Reshaping a nanobody against the copper protein CopZ

The surface covered by this nanobody lies on the copper resistance protein CopZ from Longimonas, where a strand near the end of the chain runs beside a helix. It mixes hydrophobic and aromatic side chains with acidic ones. All structures and binding outcomes here were computed, not measured.

The target sequence: MATQPLTLLIDGMNCNHCVQAVTDALADLDGVDVGTVSIGEAQIHFDADDAAYDALFSAIDDAGFDLVSVEAR

The starting nanobody: QVQLVESGGGLVQAGGSLRLSCAASGLIFGVQAMGWFRQAPGKEREFVAAINSDGSTNYADSVKGRFTISRDNSKNTQYLQMNSLKPEDTAVYYCAAGDPRGLRAPSDALYWGQGTQVTVSS

The predicted pose of the binder on its target:
């Protein structure tokens, strides 16, 4: 199955503690491989057959932040 | 890179219609809020219409009932159908994409197109 590299733009991240929170939230999702996470941004590989885009929004929201854009790499 | 490209602008007589298109690339289009803003000479850029990922829409009071925004996620394109056009609608129209929480003001947009001129003659 082909995966797609995506860049998530995330509002509300202010420290490295936030980076780990986002990393952990995304790592729990089926069909998502977490790459680099930094302040304001997470790079992932996304398999749309196994995951839904709304799961990305829910995971980031539940971690306490806002997913504001999803860019295709 | 994210790109938004407008088309469909032009000159039209008052009472006429135009349909604007905006094709997007570099985004997961279906999850973004999309919209249109316009700027007349000597004025600030103002909100015209927005369509959210769930299909819900918002319009400026000045265009409500005359303009219809829509999106086709299979073509990564949003549209603005402009009916009953007035000289006051003359402006550069800008495609915008942004924060899924909503597009209501220019500061809500993360990405902008280059703009397309709409001129409504009396």
């Amino acid at each position: 199955m082909a995966t797609q590299p995506l860049t998530l733009l995330i509002d509300g991240m202010n420290c490295n503690h936030c980076v780990q929170a986002v990393t952990d939230a995304l790592a729990d999702l089926d069909g998502v491989d977490v790459g680099t996470v930094s302040i304001g941004e997470a790079q992932i590989h996304f398999d749309a057959d196994d995951a839904a885009y709304d799961a990305l929004f829910s995971a980031i929201d539940d971690a306490g932040f806002d997913l504001v854009s999803v860019e295709a790499r | 890179q994210v790109q938004l490209v407008e088309s469909g602008g032009g000159l039209v007589q008052a009472g006429g219609s135009l349909r604007l298109s905006c094709a997007a690339s570099g985004l997961i289009f279906g999850v973004q809020a999309m919209g249109w803003f316009r700027q007349a000479p000597g004025k600030e850029r103002e909100f015209v219409a927005a369509i959210n990922s769930d299909g819900s829409t918002n319009y400026a009071d000045s265009v409500k009932g005359r303009f219809t925004i829509s999106r086709d996620n299979s073509k990564n394109t949003q549209y603005l159908q402009m009916n009953s056009l007035k000289p006051e609608d003359t402006a550069v129209y800008y495609c915008a994409a942004g924060d899924p929480r909503g597009l209501r003001a220019p500061s809500d947009a993360l990405y902008w197109g280059q703009g397309t001129q709409v001129t409504v003659s009396s």

Residues are numbered sequentially along each chain, without an antibody numbering scheme. In the starting model, the binder's CDR1 loop made backbone hydrogen bonds to the target's Val70 and Ala72 and rested against Leu6, Tyr53 and Phe57. CDR3 reached Phe57, Val68, Ser69 and the acidic Asp11, Asp66 and Glu71. Each variant was made from, and compared with, the best design so far, called the template.

For Gln32His, in CDR1, the predicted verdict was an improved binder. Glutamine had packed against the target's Ser69 and hydrogen bonded to it. Histidine kept the packing but bonded to the backbone of Val70, while the binder's Arg101 and Leu110 lost some packing. A rigid, polar ring may suit this exposed stretch of backbone better than a flexible amide. This variant became the template.

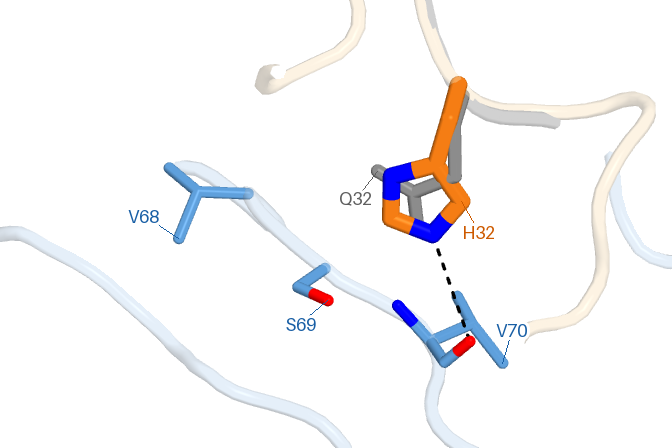
Gln32His beside the target's Val68, Ser69 and Val70, with the old side chain gray, the new one orange and target residues blue. Each close-up shows one of several predicted models, with close polar atoms joined by dashes; the text counts only contacts that most of the models share.

The Ile28Lys/Asp99Phe pair sharply reduced predicted affinity and left no reliable model of the complex. In CDR1, Ile28 had nestled among the target's Leu6, Tyr53 and Val70, while Asp99 in CDR3 lay against Val68. A charge in that hydrophobic cluster could be costly, but the bulky ring at 99 may also have contributed.

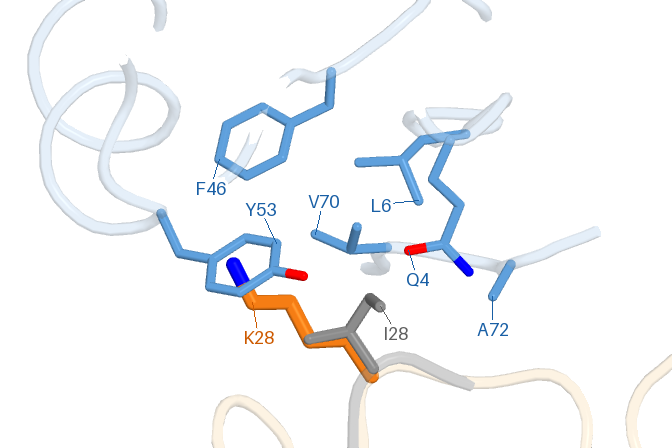
Ile28Lys, overlaid on the template's pose, among the target's Leu6, Tyr53 and Val70.

Carrying Leu110Ile in CDR3, the binder was predicted to bind like the template. Leucine had only grazed the target's Val68 and Ser69, whereas isoleucine packed against Val68. That extra hydrophobic contact apparently mattered little, and Leu110 stayed.

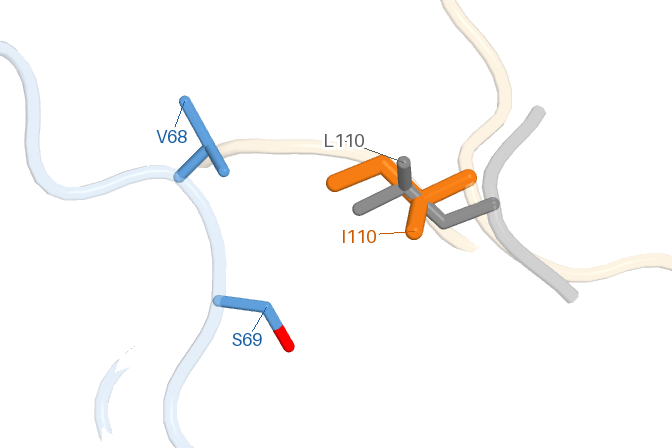
Leu110Ile near the target's Val68 and Ser69.

In simulations, the Ile28Leu variant was predicted to bind far less favorably than the template and had no dependable pose. Isoleucine had combined its hydrophobic packing with a backbone hydrogen bond to the target's Val70. Leucine is just as large and similarly greasy but branches farther from the backbone, so this site seemed to demand a particular shape.

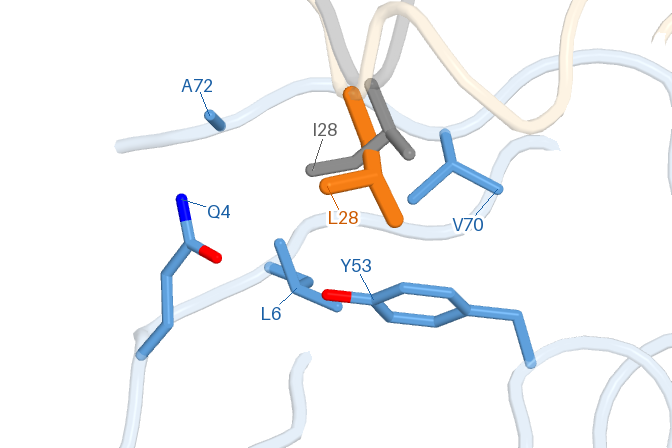
Ile28Leu among the target's Leu6, Tyr53 and Val70.

For Gly26Asn/Leu27Gln, both in CDR1, the computed verdict was a badly impaired binder, with no trustworthy placement. Gly26 had bonded backbone to backbone with the target's Ala72, and Leu27 had brushed the strand from Ser69 to Ala72. The two polar replacements may have unsettled the loop, though their effects could not be separated.

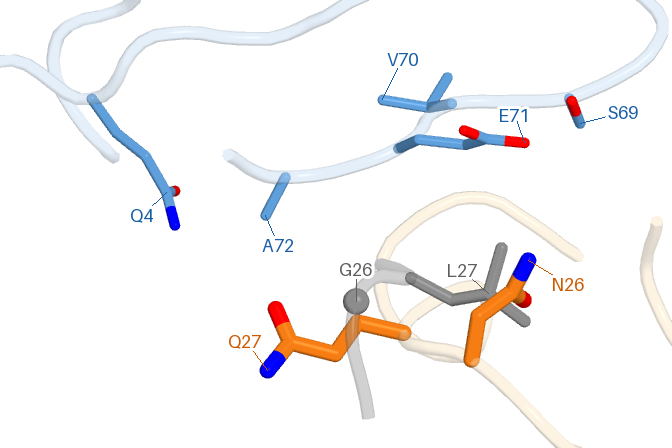
Gly26Asn/Leu27Gln along the target's Ser69, Val70, Glu71 and Ala72.

The Leu27Phe substitution greatly reduced predicted affinity, again without a credible pose. Leucine's faint contacts with the target did not explain so large a loss. It may help shape CDR1 in a way that a bigger, flatter ring could not.

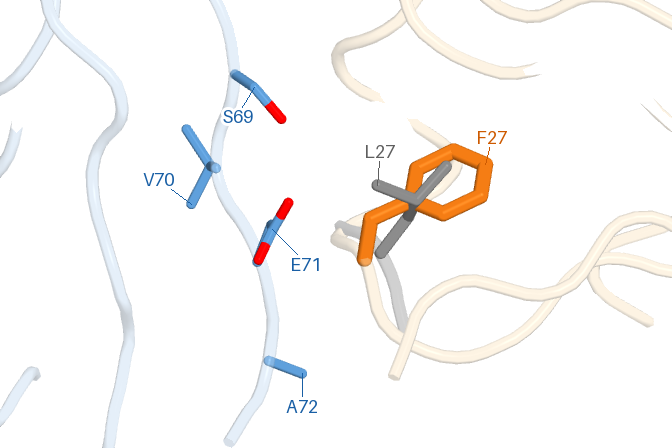
Leu27Phe next to the target's strand from Ser69 to Ala72.

With Gly26Val/Asp99Leu, the binder was expected to bind far worse than the template, and its position became uncertain. Branched hydrophobic side chains had been placed at the backbone link to the target's Ala72 and beside Val68. Either might have crowded its surroundings.

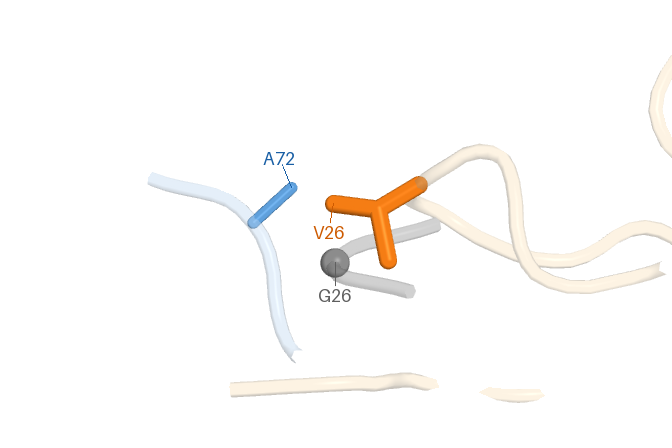
Gly26Val, overlaid on the template's pose, by the target's Ala72.

Simulated with the target, His32Arg/Asp99Gly was computed to bind far less favorably and yielded no convincing complex. The pair removed both the ring that bonded to the target's Val70 backbone and the side chain resting on Val68. Arginine may have been too long for histidine's place, but this variant alone could not show which change was responsible.

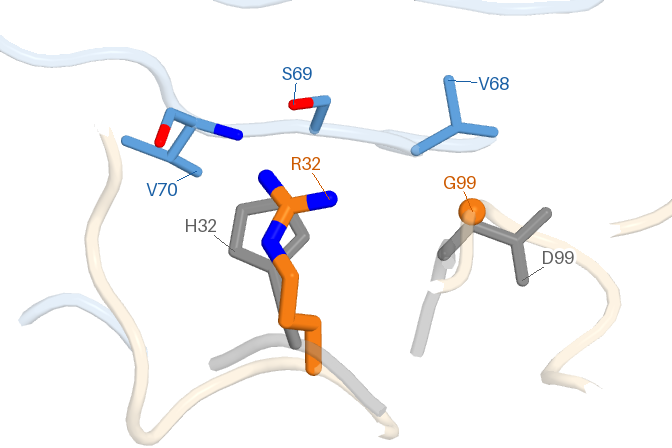
His32Arg/Asp99Gly, overlaid on the template's pose, near the target's Val68, Ser69 and Val70.

The predicted verdict on His32Leu was a severely impaired binder, also lacking a reliable pose. Leucine's side chain cannot form histidine's hydrogen bond to the target's Val70 backbone. The loss suggested that this position needed a well-placed polar group as well as bulk.

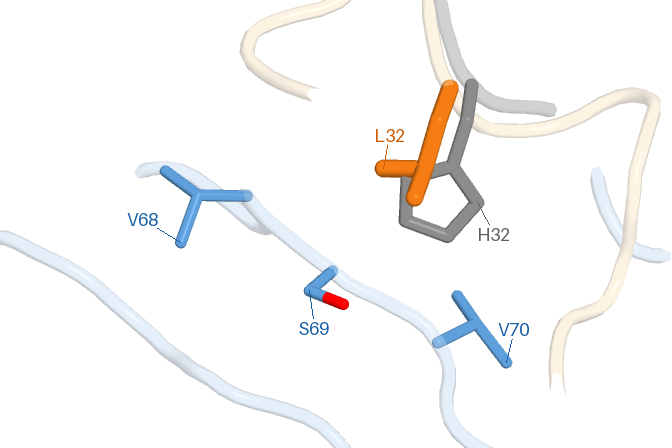
His32Leu, overlaid on the template's pose, beside the target's Ser69 and Val70.

The Leu27Lys/Ile28Phe substitutions cut predicted affinity steeply and left the binding mode unresolved. They put a charge where leucine had skimmed the target's strand and a ring where isoleucine had met Leu6, Tyr53 and Val70. Both positions had already been sensitive to single changes, so either could have been the cause.

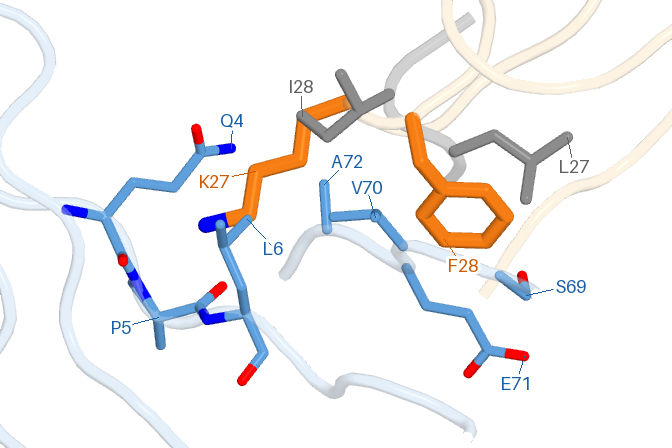
Leu27Lys/Ile28Phe, overlaid on the template's pose, near the target's Leu6, Val70 and Glu71.

Carrying Asp99Gly/Pro100Arg in CDR3, the binder was predicted to bind better than the template. Gly99 retained only a trace of aspartate's contact with the target's Val68. Arg100 kept proline's packing against Phe57 but not against Val68. Since packing shrank, the gain may have come from charge, as dropping an acid and adding a base should suit an acidic target. Both substitutions entered the template. Glycine's acceptability here also made Arg32 the likelier problem in the earlier pair.

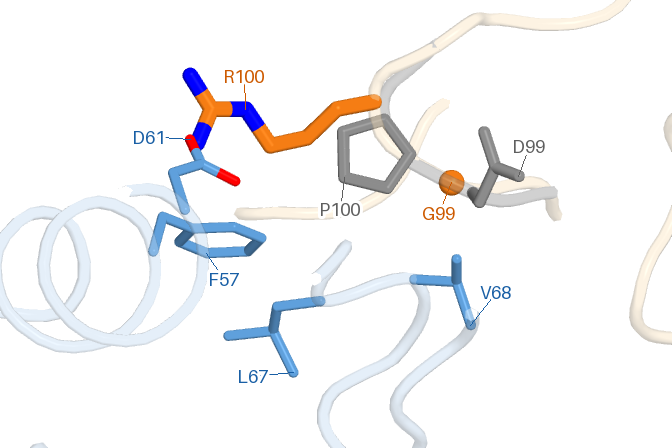
Asp99Gly/Pro100Arg near the target's Phe57, Asp61, Leu67 and Val68.

In simulations, Gly30His/Gly99Ser was predicted to bind more favorably than the template. Gly30 in CDR1 had made no lasting contact, whereas histidine packed against Tyr53 on the target's helix. Serine restored packing against Val68 without bringing back a negative charge. Either addition could have helped, and the pair was carried forward.

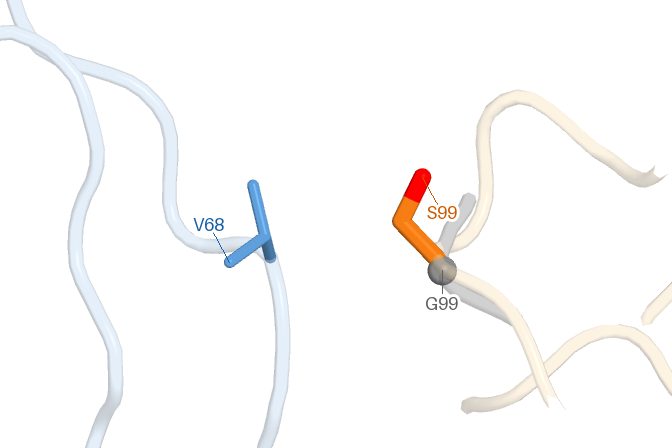
Gly99Ser beside the target's Val68.

For Arg101Lys, in CDR3, the computed verdict was an equivalent binder. Both side chains formed a salt bridge with the target's Asp66, suggesting that the positive charge mattered more than the group carrying it. The template kept arginine.

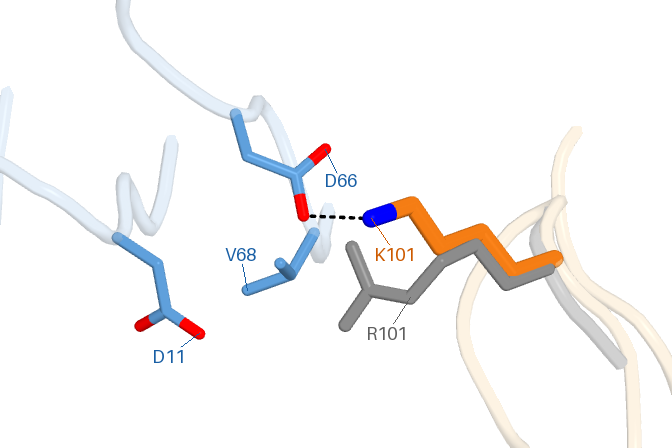
Arg101Lys near the target's Asp11, Asp66 and Val68.

The Gly26Asp substitution was neutral for predicted affinity and was not adopted. The backbone hydrogen bond to the target's Ala72 survived, and the binder's Ile28 gained packing against that residue. Glycine was therefore not essential here, so the earlier losses with Asn26 and Val26 could not be blamed simply on adding a side chain.

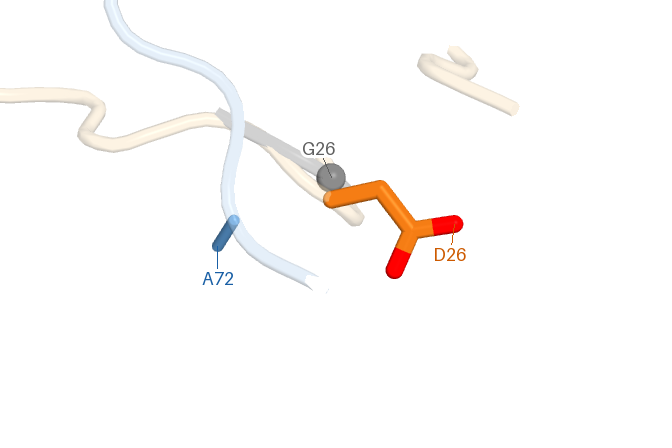
Gly26Asp beside the target's Ala72.

Bearing His30Val/His32Asn, the binder was expected to bind much worse than the template. Val30 scarcely reached the target's Tyr53. In this template His32 had packed against and hydrogen bonded to both Ser69 and Val70, but asparagine managed only a glancing touch on Ser69. Both replacements were probably too short, although their shares of the loss were unknown.

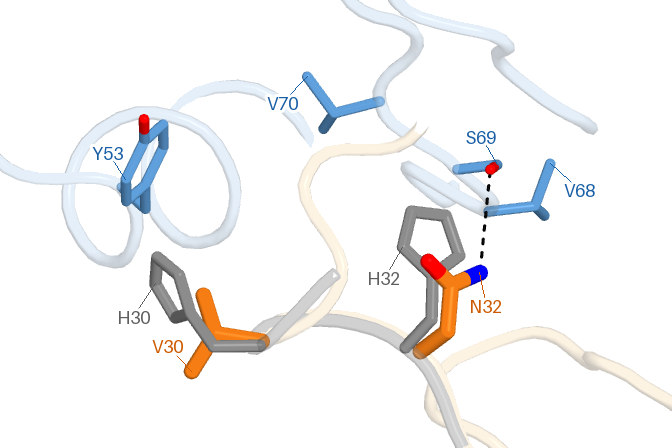
His30Val/His32Asn near the target's Tyr53, Ser69 and Val70.

Modelled with the target, the Ile28Tyr variant was predicted to bind far less favorably than the template. Tyrosine kept isoleucine's contacts, reached the target's Gln4 and hydrogen bonded to Tyr53, while the binder's Tyr111 lost its packing against Ser69. These contacts did not account for the drop, though the larger ring may have strained the fit.

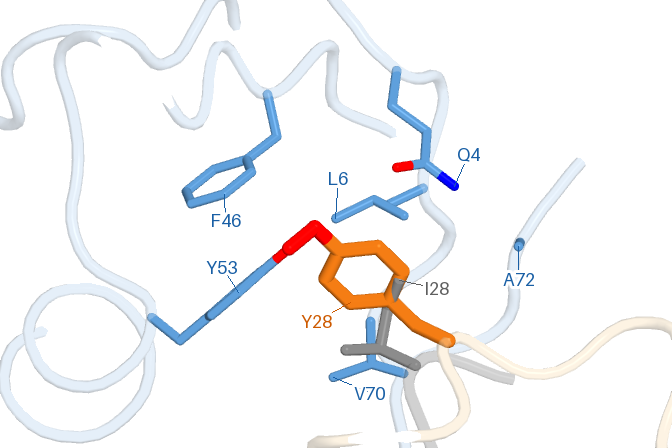
Ile28Tyr among the target's Gln4, Leu6, Tyr53 and Val70.

For Leu110Phe/Tyr111Lys, both in CDR3, the predicted verdict was an impaired binder. Phe110 packed more fully against the target's Val68 and Ser69. Lys111, however, made no lasting contact, giving up tyrosine's packing and hydrogen bonds with Ser69 and Glu71, and the binder's His32 lost its bond to Ser69. The missing tyrosine was the likelier cause, although it was not tested alone.

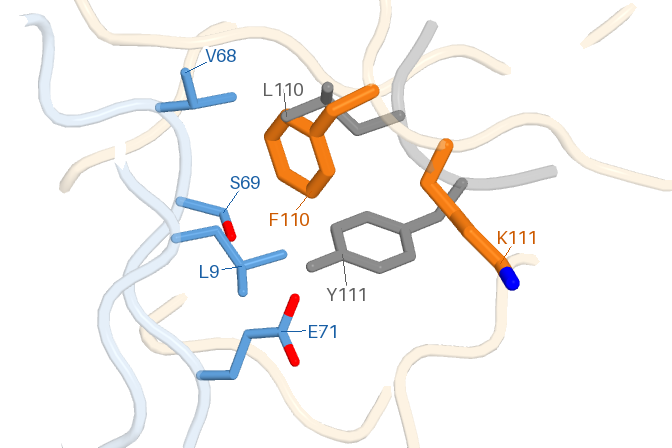
Leu110Phe/Tyr111Lys near the target's Val68, Ser69 and Glu71.

The Ile28Phe substitution on its own greatly reduced predicted affinity. Phenylalanine preserved isoleucine's packing and its backbone bond to the target's Val70, and added contacts with Gln4 and Phe46. As with tyrosine, touching more residues did not help, which again pointed to a site selective for shape.

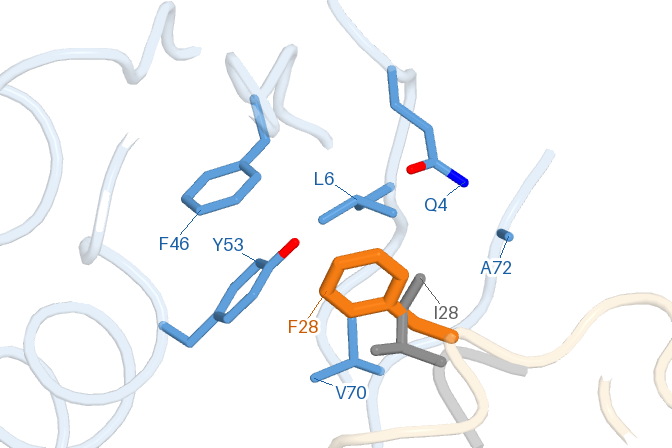
Ile28Phe among the target's Gln4, Leu6, Phe46, Tyr53 and Val70.

The best design overall was the template reached with Gly30His/Gly99Ser, which differed from the start by Gly30His/Gln32His/Asp99Ser/Pro100Arg. It was predicted to bind far better than the starting nanobody, with a confidently modelled interface in which Arg100 also formed a salt bridge to the target's Asp54.

Its sequence: QVQLVESGGGLVQAGGSLRLSCAASGLIFHVHAMGWFRQAPGKEREFVAAINSDGSTNYADSVKGRFTISRDNSKNTQYLQMNSLKPEDTAVYYCAAGSRRGLRAPSDALYWGQGTQVTVSS

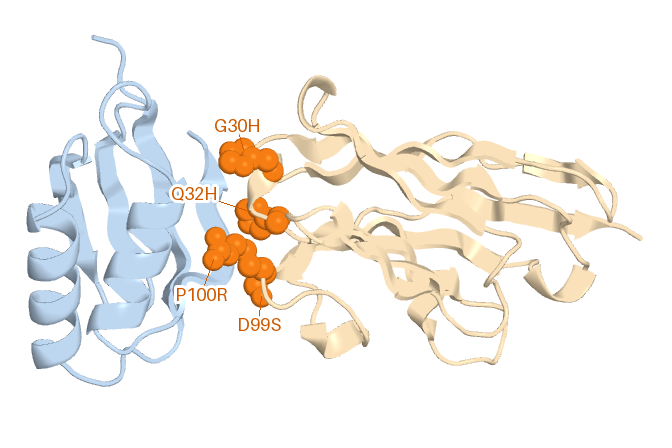
The whole final complex, with CopZ pale blue, the nanobody pale orange and the side chains that differ from the start as orange spheres.

Against this face of CopZ, the predictions favor a CDR1 that bonds through its backbone to the target's Val70 and Ala72, with isoleucine at binder position 28 fitted among Leu6, Tyr53 and Val70. They favor leucine at 27 and a polar histidine ring at 32 to engage Ser69 and Val70. The best design also covers the target's helix with His30 on Tyr53 and Val31 on Tyr53 and Phe57, though Val31 was never varied.

In CDR3, the predictions favor a small, uncharged residue at 99 beside the target's Val68, arginine at 100 for Phe57 and Asp54, either arginine or lysine at 101 for Asp66, and tyrosine at 111 for Ser69 and Glu71. Positions 26 and 110 allow some freedom. The changes to avoid are aromatic rings at 27 or 28, even the modest swap to leucine at 28, a purely hydrophobic side chain at 32, and probably the loss of Tyr111.